How does one small protein hold both the edge of a strand, with its exposed backbone, and a helix whose face mixes charged side chains with greasy ones? That is the problem posed by this site on the putative septation protein SpoVG, from Bacillota. Our binder is a nanobody, and we number each chain sequentially, without an antibody scheme.

Here is the target: MNITDVRIRKVETDNRMKAIASITLDDCFVIHDLRVIQGDEHLFVAMPSRKTSTGEFKDIAHPINHDTRKELEQFVIKAYEEAE

And here is the starting nanobody: EVQLVESGGGLVQPGGSLTLSCAASGFTISNAVMAWYRQAPGKKRELVAGIISETIILYMDSVKGRFTISRDNAKNSVYLQMNSLRAEDTAVYYCATGLNIGPPKKGYSTFRLLWGQGTLVTVSS

Predicted complex (target, then binder):
Amino acid sequence: MNITDVRIRKVETDNRMKAIASITLDDCFVIHDLRVIQGDEHLFVAMPSRKTSTGEFKDIAHPINHDTRKELEQFVIKAYEEAE
Amino acid sequence: EVQLVESGGGLVQPGGSLTLSCAASGFTISNAVMAWYRQAPGKKRELVAGIISETIILYMDSVKGRFTISRDNAKNSVYLQMNSLRAEDTAVYYCATGLNIGPPKKGYSTFRLLWGQGTLVTVSS
Repeated sequence: MNITDVRIRKVETDNRMKAIASITLDDCFVIHDLRVIQGDEHLFVAMPSRKTSTGEFKDIAHPINHDTRKELEQFVIKAYEEAE
Repeated sequence: EVQLVESGGGLVQPGGSLTLSCAASGFTISNAVMAWYRQAPGKKRELVAGIISETIILYMDSVKGRFTISRDNAKNSVYLQMNSLRAEDTAVYYCATGLNIGPPKKGYSTFRLLWGQGTLVTVSS
């Protein structure tokens, strides 16, 4: 699967969340609520998640291989950095 | 108009080498994401290599150490040097660019991947 579109909305908060993103896969499937997060040394991308009955958060969509993970994270972060 | 024109594909024996070229027009490649994708028969198109920024270059794991992506900003062109080719590298190879195409609006960005028509690489004895 290829990321064919990334849409970024910067958020103005004083916390570590910098943007909300949506990605389109193969021009036919959209995942919403990805988040661009400021880590201690670099930005990273958190997948959409939900709170489980035990209070823990579990991703509802995520890449399952290394190449897809790298592609997703780098494309989303690049799109974030180009937003004004 | 944005155009990407690939060339350099062909028939090559296993263990051989090829260099693919991509000439870009209608935009300047120096700040764009530039990448190579491939699609093998019966498979989905996949990222092979990408220049994300001046300092970030991605390769799929199966091509690391064999393929090299590079660009020449003066010629507005991107290249894929493919060495130690294997039968599984047989595919149509596409040059692609990621461009911000959204309306200019503060705090928003719409990034879209665009690609050319492709060039066929066949690795066979």

Every structure and outcome that follows is a computer prediction, not a measurement. In the starting model, the binder's third loop, CDR3, runs along the target strand from Thr4 to Lys10, while CDR1, CDR2 and part of the framework face the target helix that carries Phe75 and Lys78. Each trial is made on the best design so far, which we call the parent sequence.

We begin with G107V+S109G, in CDR3. Binder Gly107 makes backbone hydrogen bonds with target Lys10 and Glu84, while binder Ser109 pairs with the backbone of target Ile8 and rests against that residue and Ala83. The variant is likely a far poorer binder than the parent sequence. The model cannot place it reliably. Valine may resist a shape that glycine allows, or the new glycine may loosen the strand, but we cannot separate the changes.

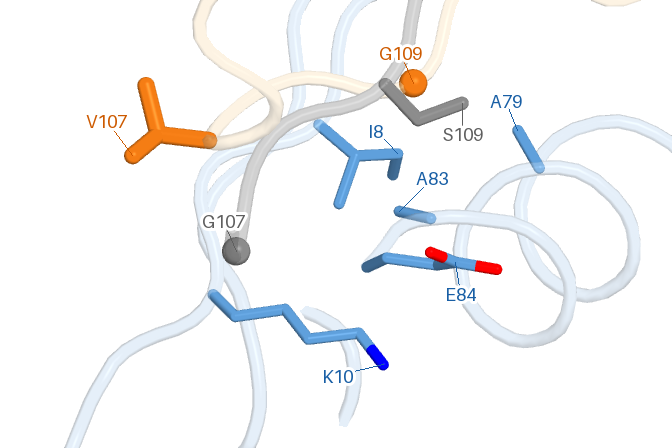
G107V+S109G near target Ile8, Lys10, Ala83 and Glu84, with old side chains gray, new ones orange and target residues blue. These views use one predicted model apiece and draw its polar contacts as dashes; a bond that most other predictions lack is treated as absent in the text.

Next comes F111Y. Binder Phe111 pairs with the backbone of target Val6 and sets its ring against Val6, Phe75 and Ala79, between strand and helix. The change yields a binder predicted to grip the target less firmly. No dependable bound arrangement emerges, though we can infer that a hydroxyl is costly to bury among these nonpolar neighbours.

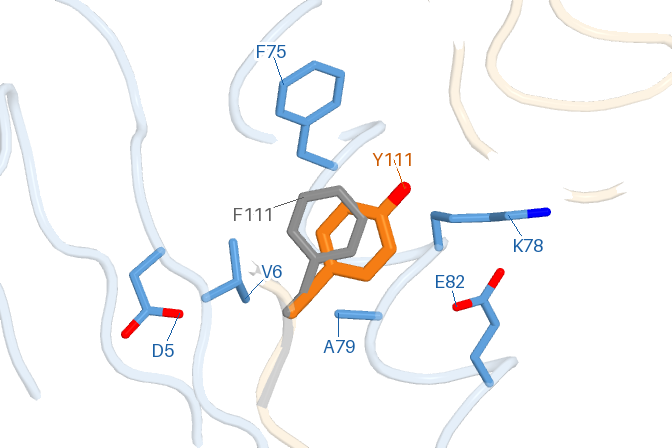
F111Y among target Val6, Phe75, Lys78 and Ala79.

In CDR2, I56R replaces an isoleucine that leans on Gln74 of the target helix. Modelled with the target, this variant seems a stronger binder, and it becomes the parent sequence. The arginine hydrogen-bonds to target Gln74 and forms a salt bridge with Glu81. A long, positive side chain probably suits this polar stretch better than a short hydrocarbon does.

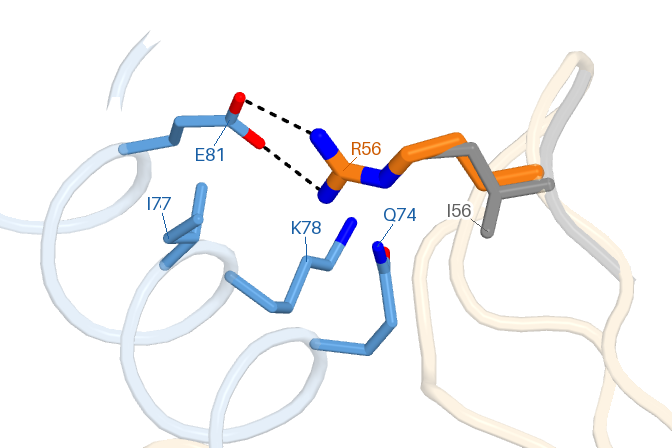
I56R beside target Gln74 and Glu81.

Back in CDR3, R112N replaces an arginine that forms a salt bridge with target Asp27. With this change, the binder is expected to grip far worse. It has no trustworthy placement on the target. Asparagine is shorter and neutral, so it presumably lacks both the reach and the charge for this acidic patch.

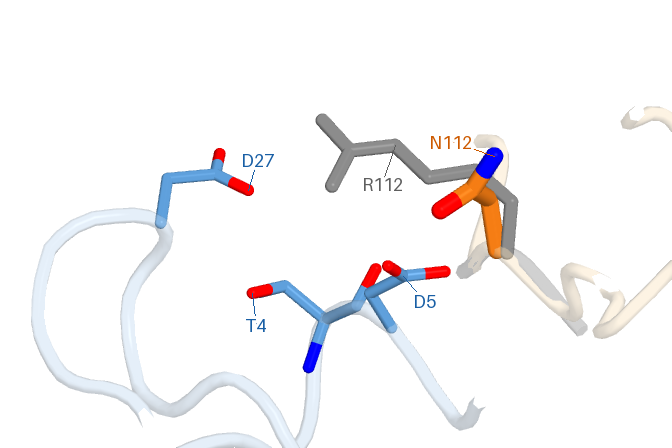
R112N near target Thr4, Asp5 and Asp27.

Now we try S109V. In the current parent sequence, binder Ser109 has its contacts with target Ile8 and Ala83, plus a hydrogen bond to the backbone of Ala79. The change leaves predicted binding about where it was, so serine stays. Valine keeps the backbone pairing and touches target Ala79, Glu82 and Ala83, perhaps trading a polar contact for packing of similar worth.

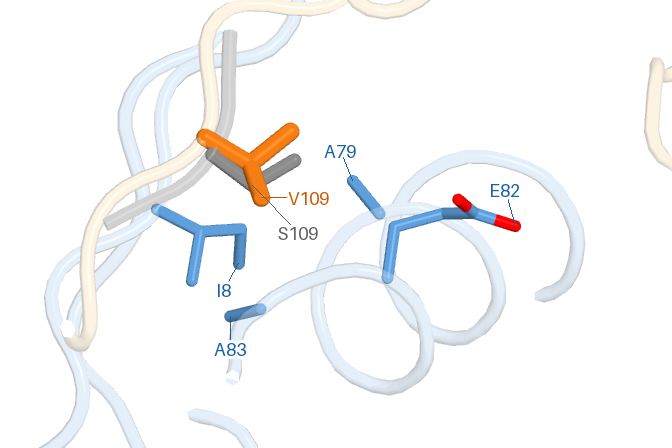
S109V with target Ile8, Ala79, Glu82 and Ala83.

I52L moves a side-chain branch in CDR2. Binder Ile52 lies against target Gln74, Phe75 and Lys78, and its backbone hydrogen-bonds to that lysine. In predicted binding, the variant is impaired. Leucine keeps the hydrogen bond but no longer packs against the lysine. Nearby, binder Asn31 loses its bond to the same lysine, and binder Phe111 exchanges target Phe75 for Ala79, so the new shape may unsettle its neighbours.

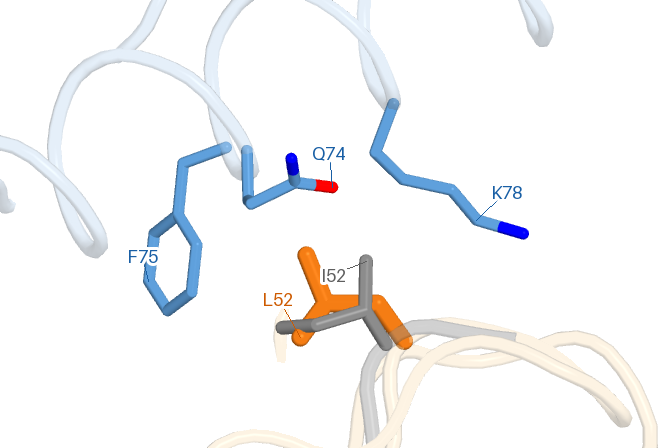
I52L facing target Gln74, Phe75 and Lys78.

L113H alters a CDR3 leucine that meets target Thr4 through both backbone pairing and packing. This is likely a much poorer binder than the parent sequence. The model finds no convincing complex. Histidine's flat, polar ring may fit badly here and disturb this end of the paired strands.

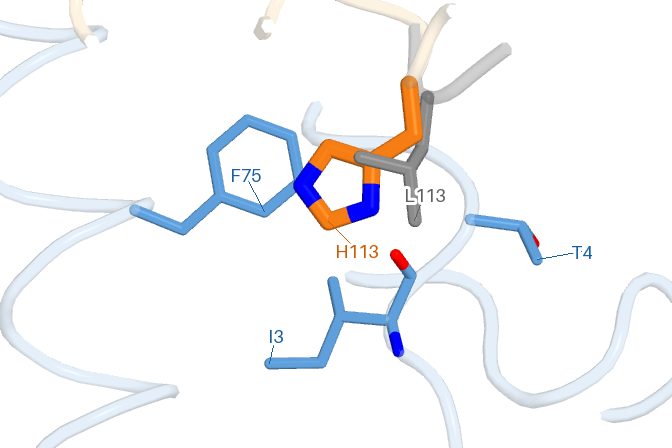
L113H near target Ile3, Thr4 and Phe75.

Consider I52F+S109A, which changes the binder isoleucine on target Gln74, Phe75 and Lys78, and the binder serine at target Ile8, Ala79 and Ala83. The pair yields a binder computed to hold on more firmly, and both changes enter the parent sequence. Binder Phe52 rests on target Gln74 and Phe75, while binder Ala109 keeps the backbone pairing and the contact with target Ala83. Binder Phe111 also picks up target Lys78 and Ala79. The fit along the helix may be better, but neither change can take the credit alone. Notice that phenylalanine, like leucine, gives up packing on target Lys78, so that loss by itself is a weak explanation for I52L.

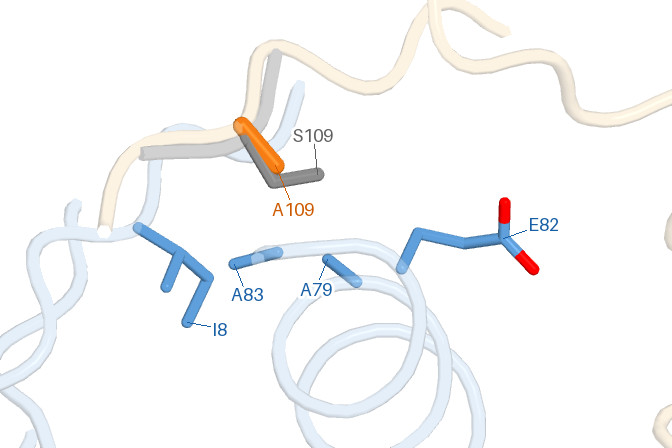
The S109A change, with target Ile8, Ala79, Glu82 and Ala83.

K106T replaces a CDR3 lysine that has no lasting contact with the target. In the modelled complex, the variant appears to be a weaker binder. Threonine makes no lasting contact either, so the contacts do not explain this result.

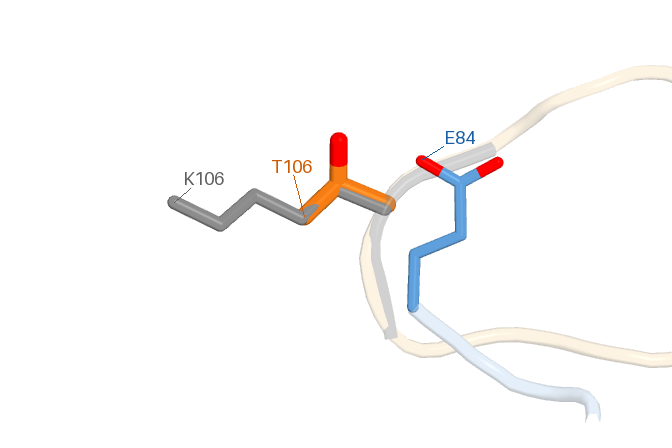
K106T and target Glu84.

We turn to CDR1 with N31R+V33K. The backbone of binder Asn31 hydrogen-bonds to target Lys78, and binder Val33 sits against target Phe75 and Lys78. With these changes, the predicted grip is far worse. Binder Arg31 keeps the backbone bond, Lys33 touches only target Phe75, and binder Phe111 loses its packing against target Val6 and Lys78. Added positive charge near a target lysine is a plausible cause, though either change could be responsible.

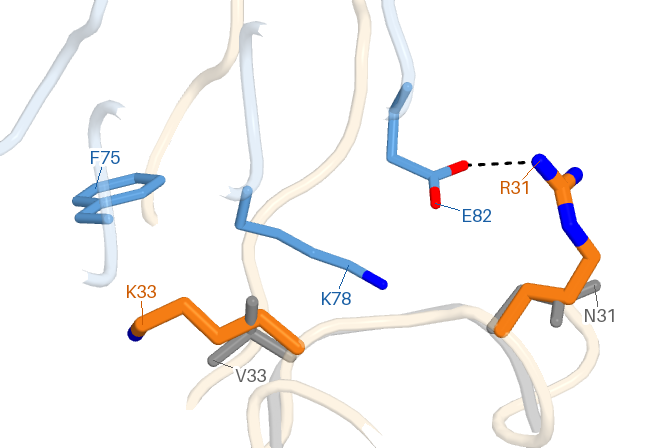
N31R+V33K near target Phe75, Lys78 and Glu82.

F111L replaces the binder ring that now touches target Val6, Phe75, Lys78, Ala79 and Glu82. The change strengthens predicted binding, and we carry it forward. Leucine keeps the backbone pairing with target Val6 and packs against Lys78 and Ala79. Meanwhile, binder Ala109 gains target Glu82, and binder Leu113 gains target Ile3. Leucine itself touches less, but a smaller nonpolar side chain may let the surrounding loop settle more closely.

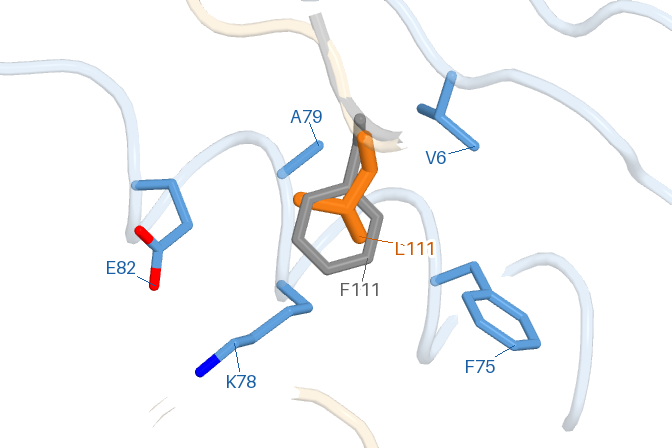
F111L among target Val6, Phe75, Lys78, Ala79 and Glu82.

Next door, T110Y enlarges a binder threonine that rests on target Arg7. As far as predicted binding goes, the variant is essentially unchanged, and threonine stays. Tyrosine lies against target Asp5 and Arg7 and hydrogen-bonds to the arginine, while binder Arg112 gains a salt bridge with target Asp5. These polar contacts may do little more than replace contacts with water.

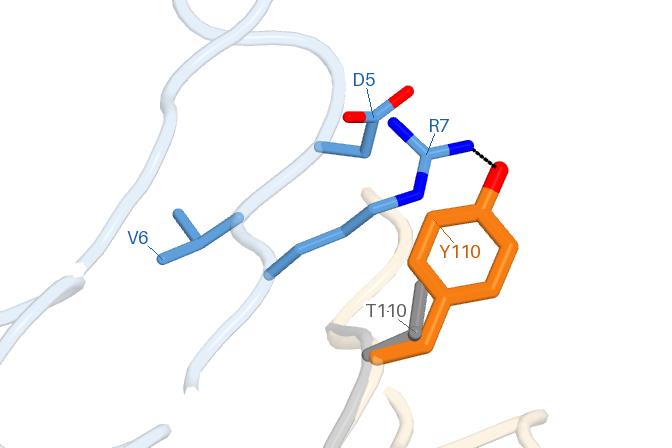
T110Y beside target Asp5, Val6 and Arg7.

T110W starts from that same threonine on target Arg7. The variant is likely on par with the parent sequence, which we keep. Tryptophan covers target Asp5 and Arg7 and hydrogen-bonds to the aspartate, and the extra salt bridge from binder Arg112 appears again. There seems to be room for a large ring here, but little reward.

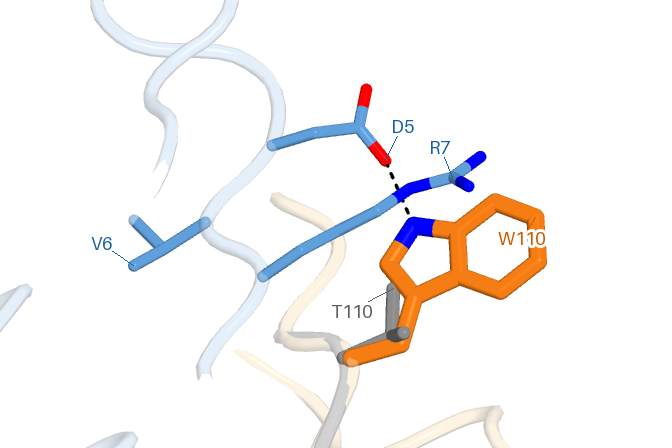
T110W beside target Asp5, Val6 and Arg7.

L111Q puts an amide where binder Leu111 pairs with target Val6 and touches Lys78 and Ala79. It yields a binder expected to grip much less firmly. The backbone pairing and the Ala79 contact survive, but packing on target Lys78 goes, as does the contact of binder Leu113 with target Ile3. A new hydrogen bond from binder Asn100 to target Glu82 does not compensate. As with tyrosine, the likely trouble is a polar group in a nonpolar space.

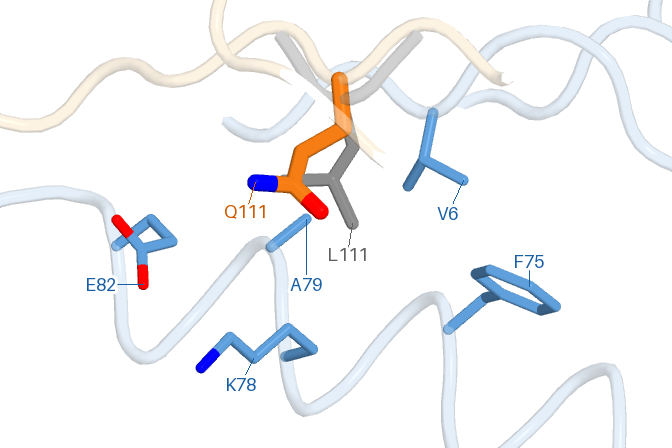
L111Q among target Val6, Lys78, Ala79 and Glu82.

V33Y+N100R changes the CDR1 valine on target Phe75 and Lys78, and a CDR3 asparagine on target Glu82. Modelled in complex, the variant seems no different as a binder, and neither change is kept. Binder Tyr33 touches target Phe75, and binder Arg100 touches target Glu82 and hydrogen-bonds to its backbone. Some contacts with target Asn2, Ile3 and Thr4 disappear, so gains and losses may cancel.

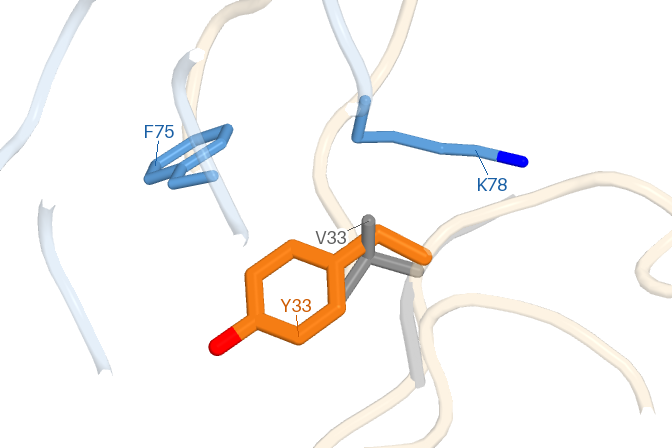
The V33Y change, facing target Phe75 and Lys78.

Y108E replaces a CDR3 tyrosine lying against target Arg9. With glutamate, the binder is predicted to grip about the same, so tyrosine stays. The new side chain still touches the arginine, but no salt bridge appears. Putting opposite charges side by side evidently does not guarantee a gain.

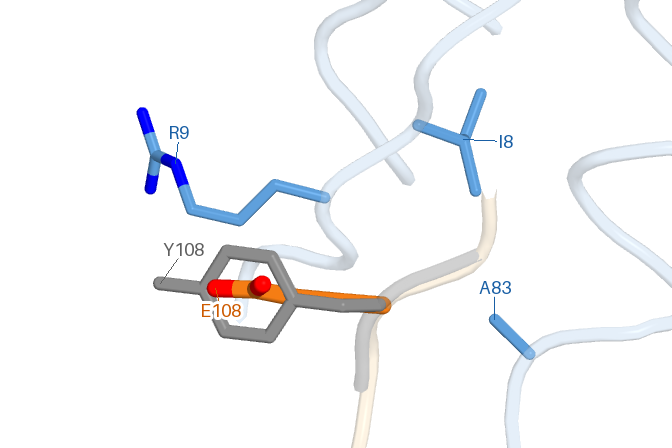
Y108E near target Ile8, Arg9 and Ala83.

A109W replaces the binder alanine that pairs with target Ile8 and sits against Glu82 and Ala83. The change greatly weakens computed binding. Tryptophan keeps the pairing and contacts target Ala83 and Glu84, but binder Gly107 loses its backbone bond to target Lys10, and binder Leu111 loses target Lys78. The bulky ring probably wedges the loop out of position.

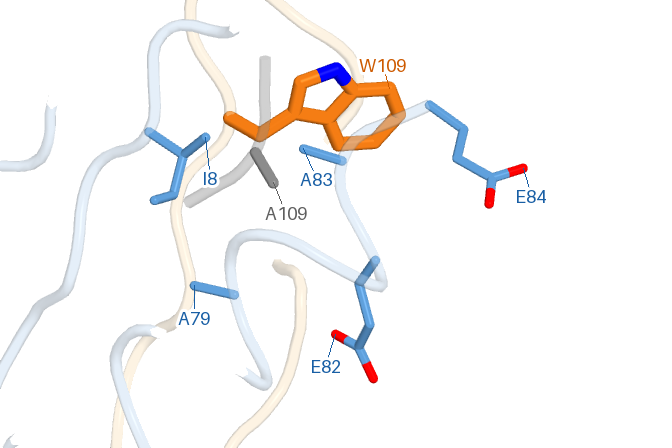
A109W with target Ile8, Glu82, Ala83 and Glu84.

K106R exchanges a binder lysine that only grazes target Glu84. In predicted binding, the variant is about the same, and lysine stays. Arginine likewise just brushes that glutamate. Since threonine fares worse here, length or positive charge may matter in a way that direct contacts do not show.

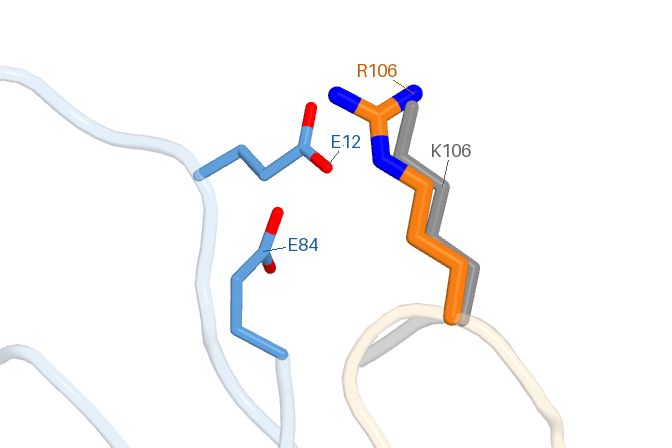
K106R near target Glu12 and Glu84.

The best design of the series therefore carries I52F+I56R+S109A+F111L. Its interface is modelled with confidence, and it is predicted to bind far better than the starting nanobody.

Here is its sequence: EVQLVESGGGLVQPGGSLTLSCAASGFTISNAVMAWYRQAPGKKRELVAGIFSETRILYMDSVKGRFTISRDNAKNSVYLQMNSLRAEDTAVYYCATGLNIGPPKKGYATLRLLWGQGTLVTVSS

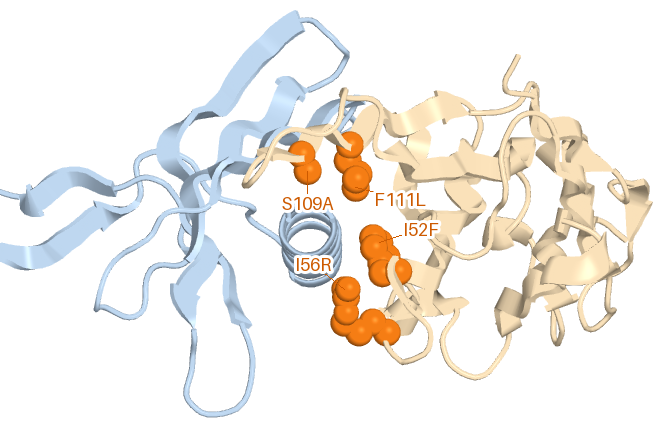
The whole final complex, with the target pale blue, the binder pale orange and the side chains that differ from the start as orange spheres.

So what does this target want? The predictions favor a CDR3 that pairs with the target strand, through the backbones of binder Gly107, Ala109, Leu111 and Leu113. Along that loop they favor a small side chain at 109, leucine over the aromatic or polar alternatives tried at 111, and leucine over histidine at 113. They also favor arginine at binder positions 112 and 56, reaching target Asp27 and Glu81 respectively. On the helix, binder Val33 and Phe52 provide nonpolar cover for target Phe75, although Phe52 is only ever introduced together with Ala109. Binder framework residues Tyr37, Arg45 and Asp61 add polar contacts that these trials leave untested.

The predictions argue against great bulk at binder position 109, polar groups at 111 or 113, and giving up the long, positive side chains at 106 or 112. They also disfavor making 31 and 33 both positive, and combining valine at 107 with glycine at 109. Binder positions 108 and 110 accept the substitutions tried, but without predicted gain, even where the new side chain makes more contacts.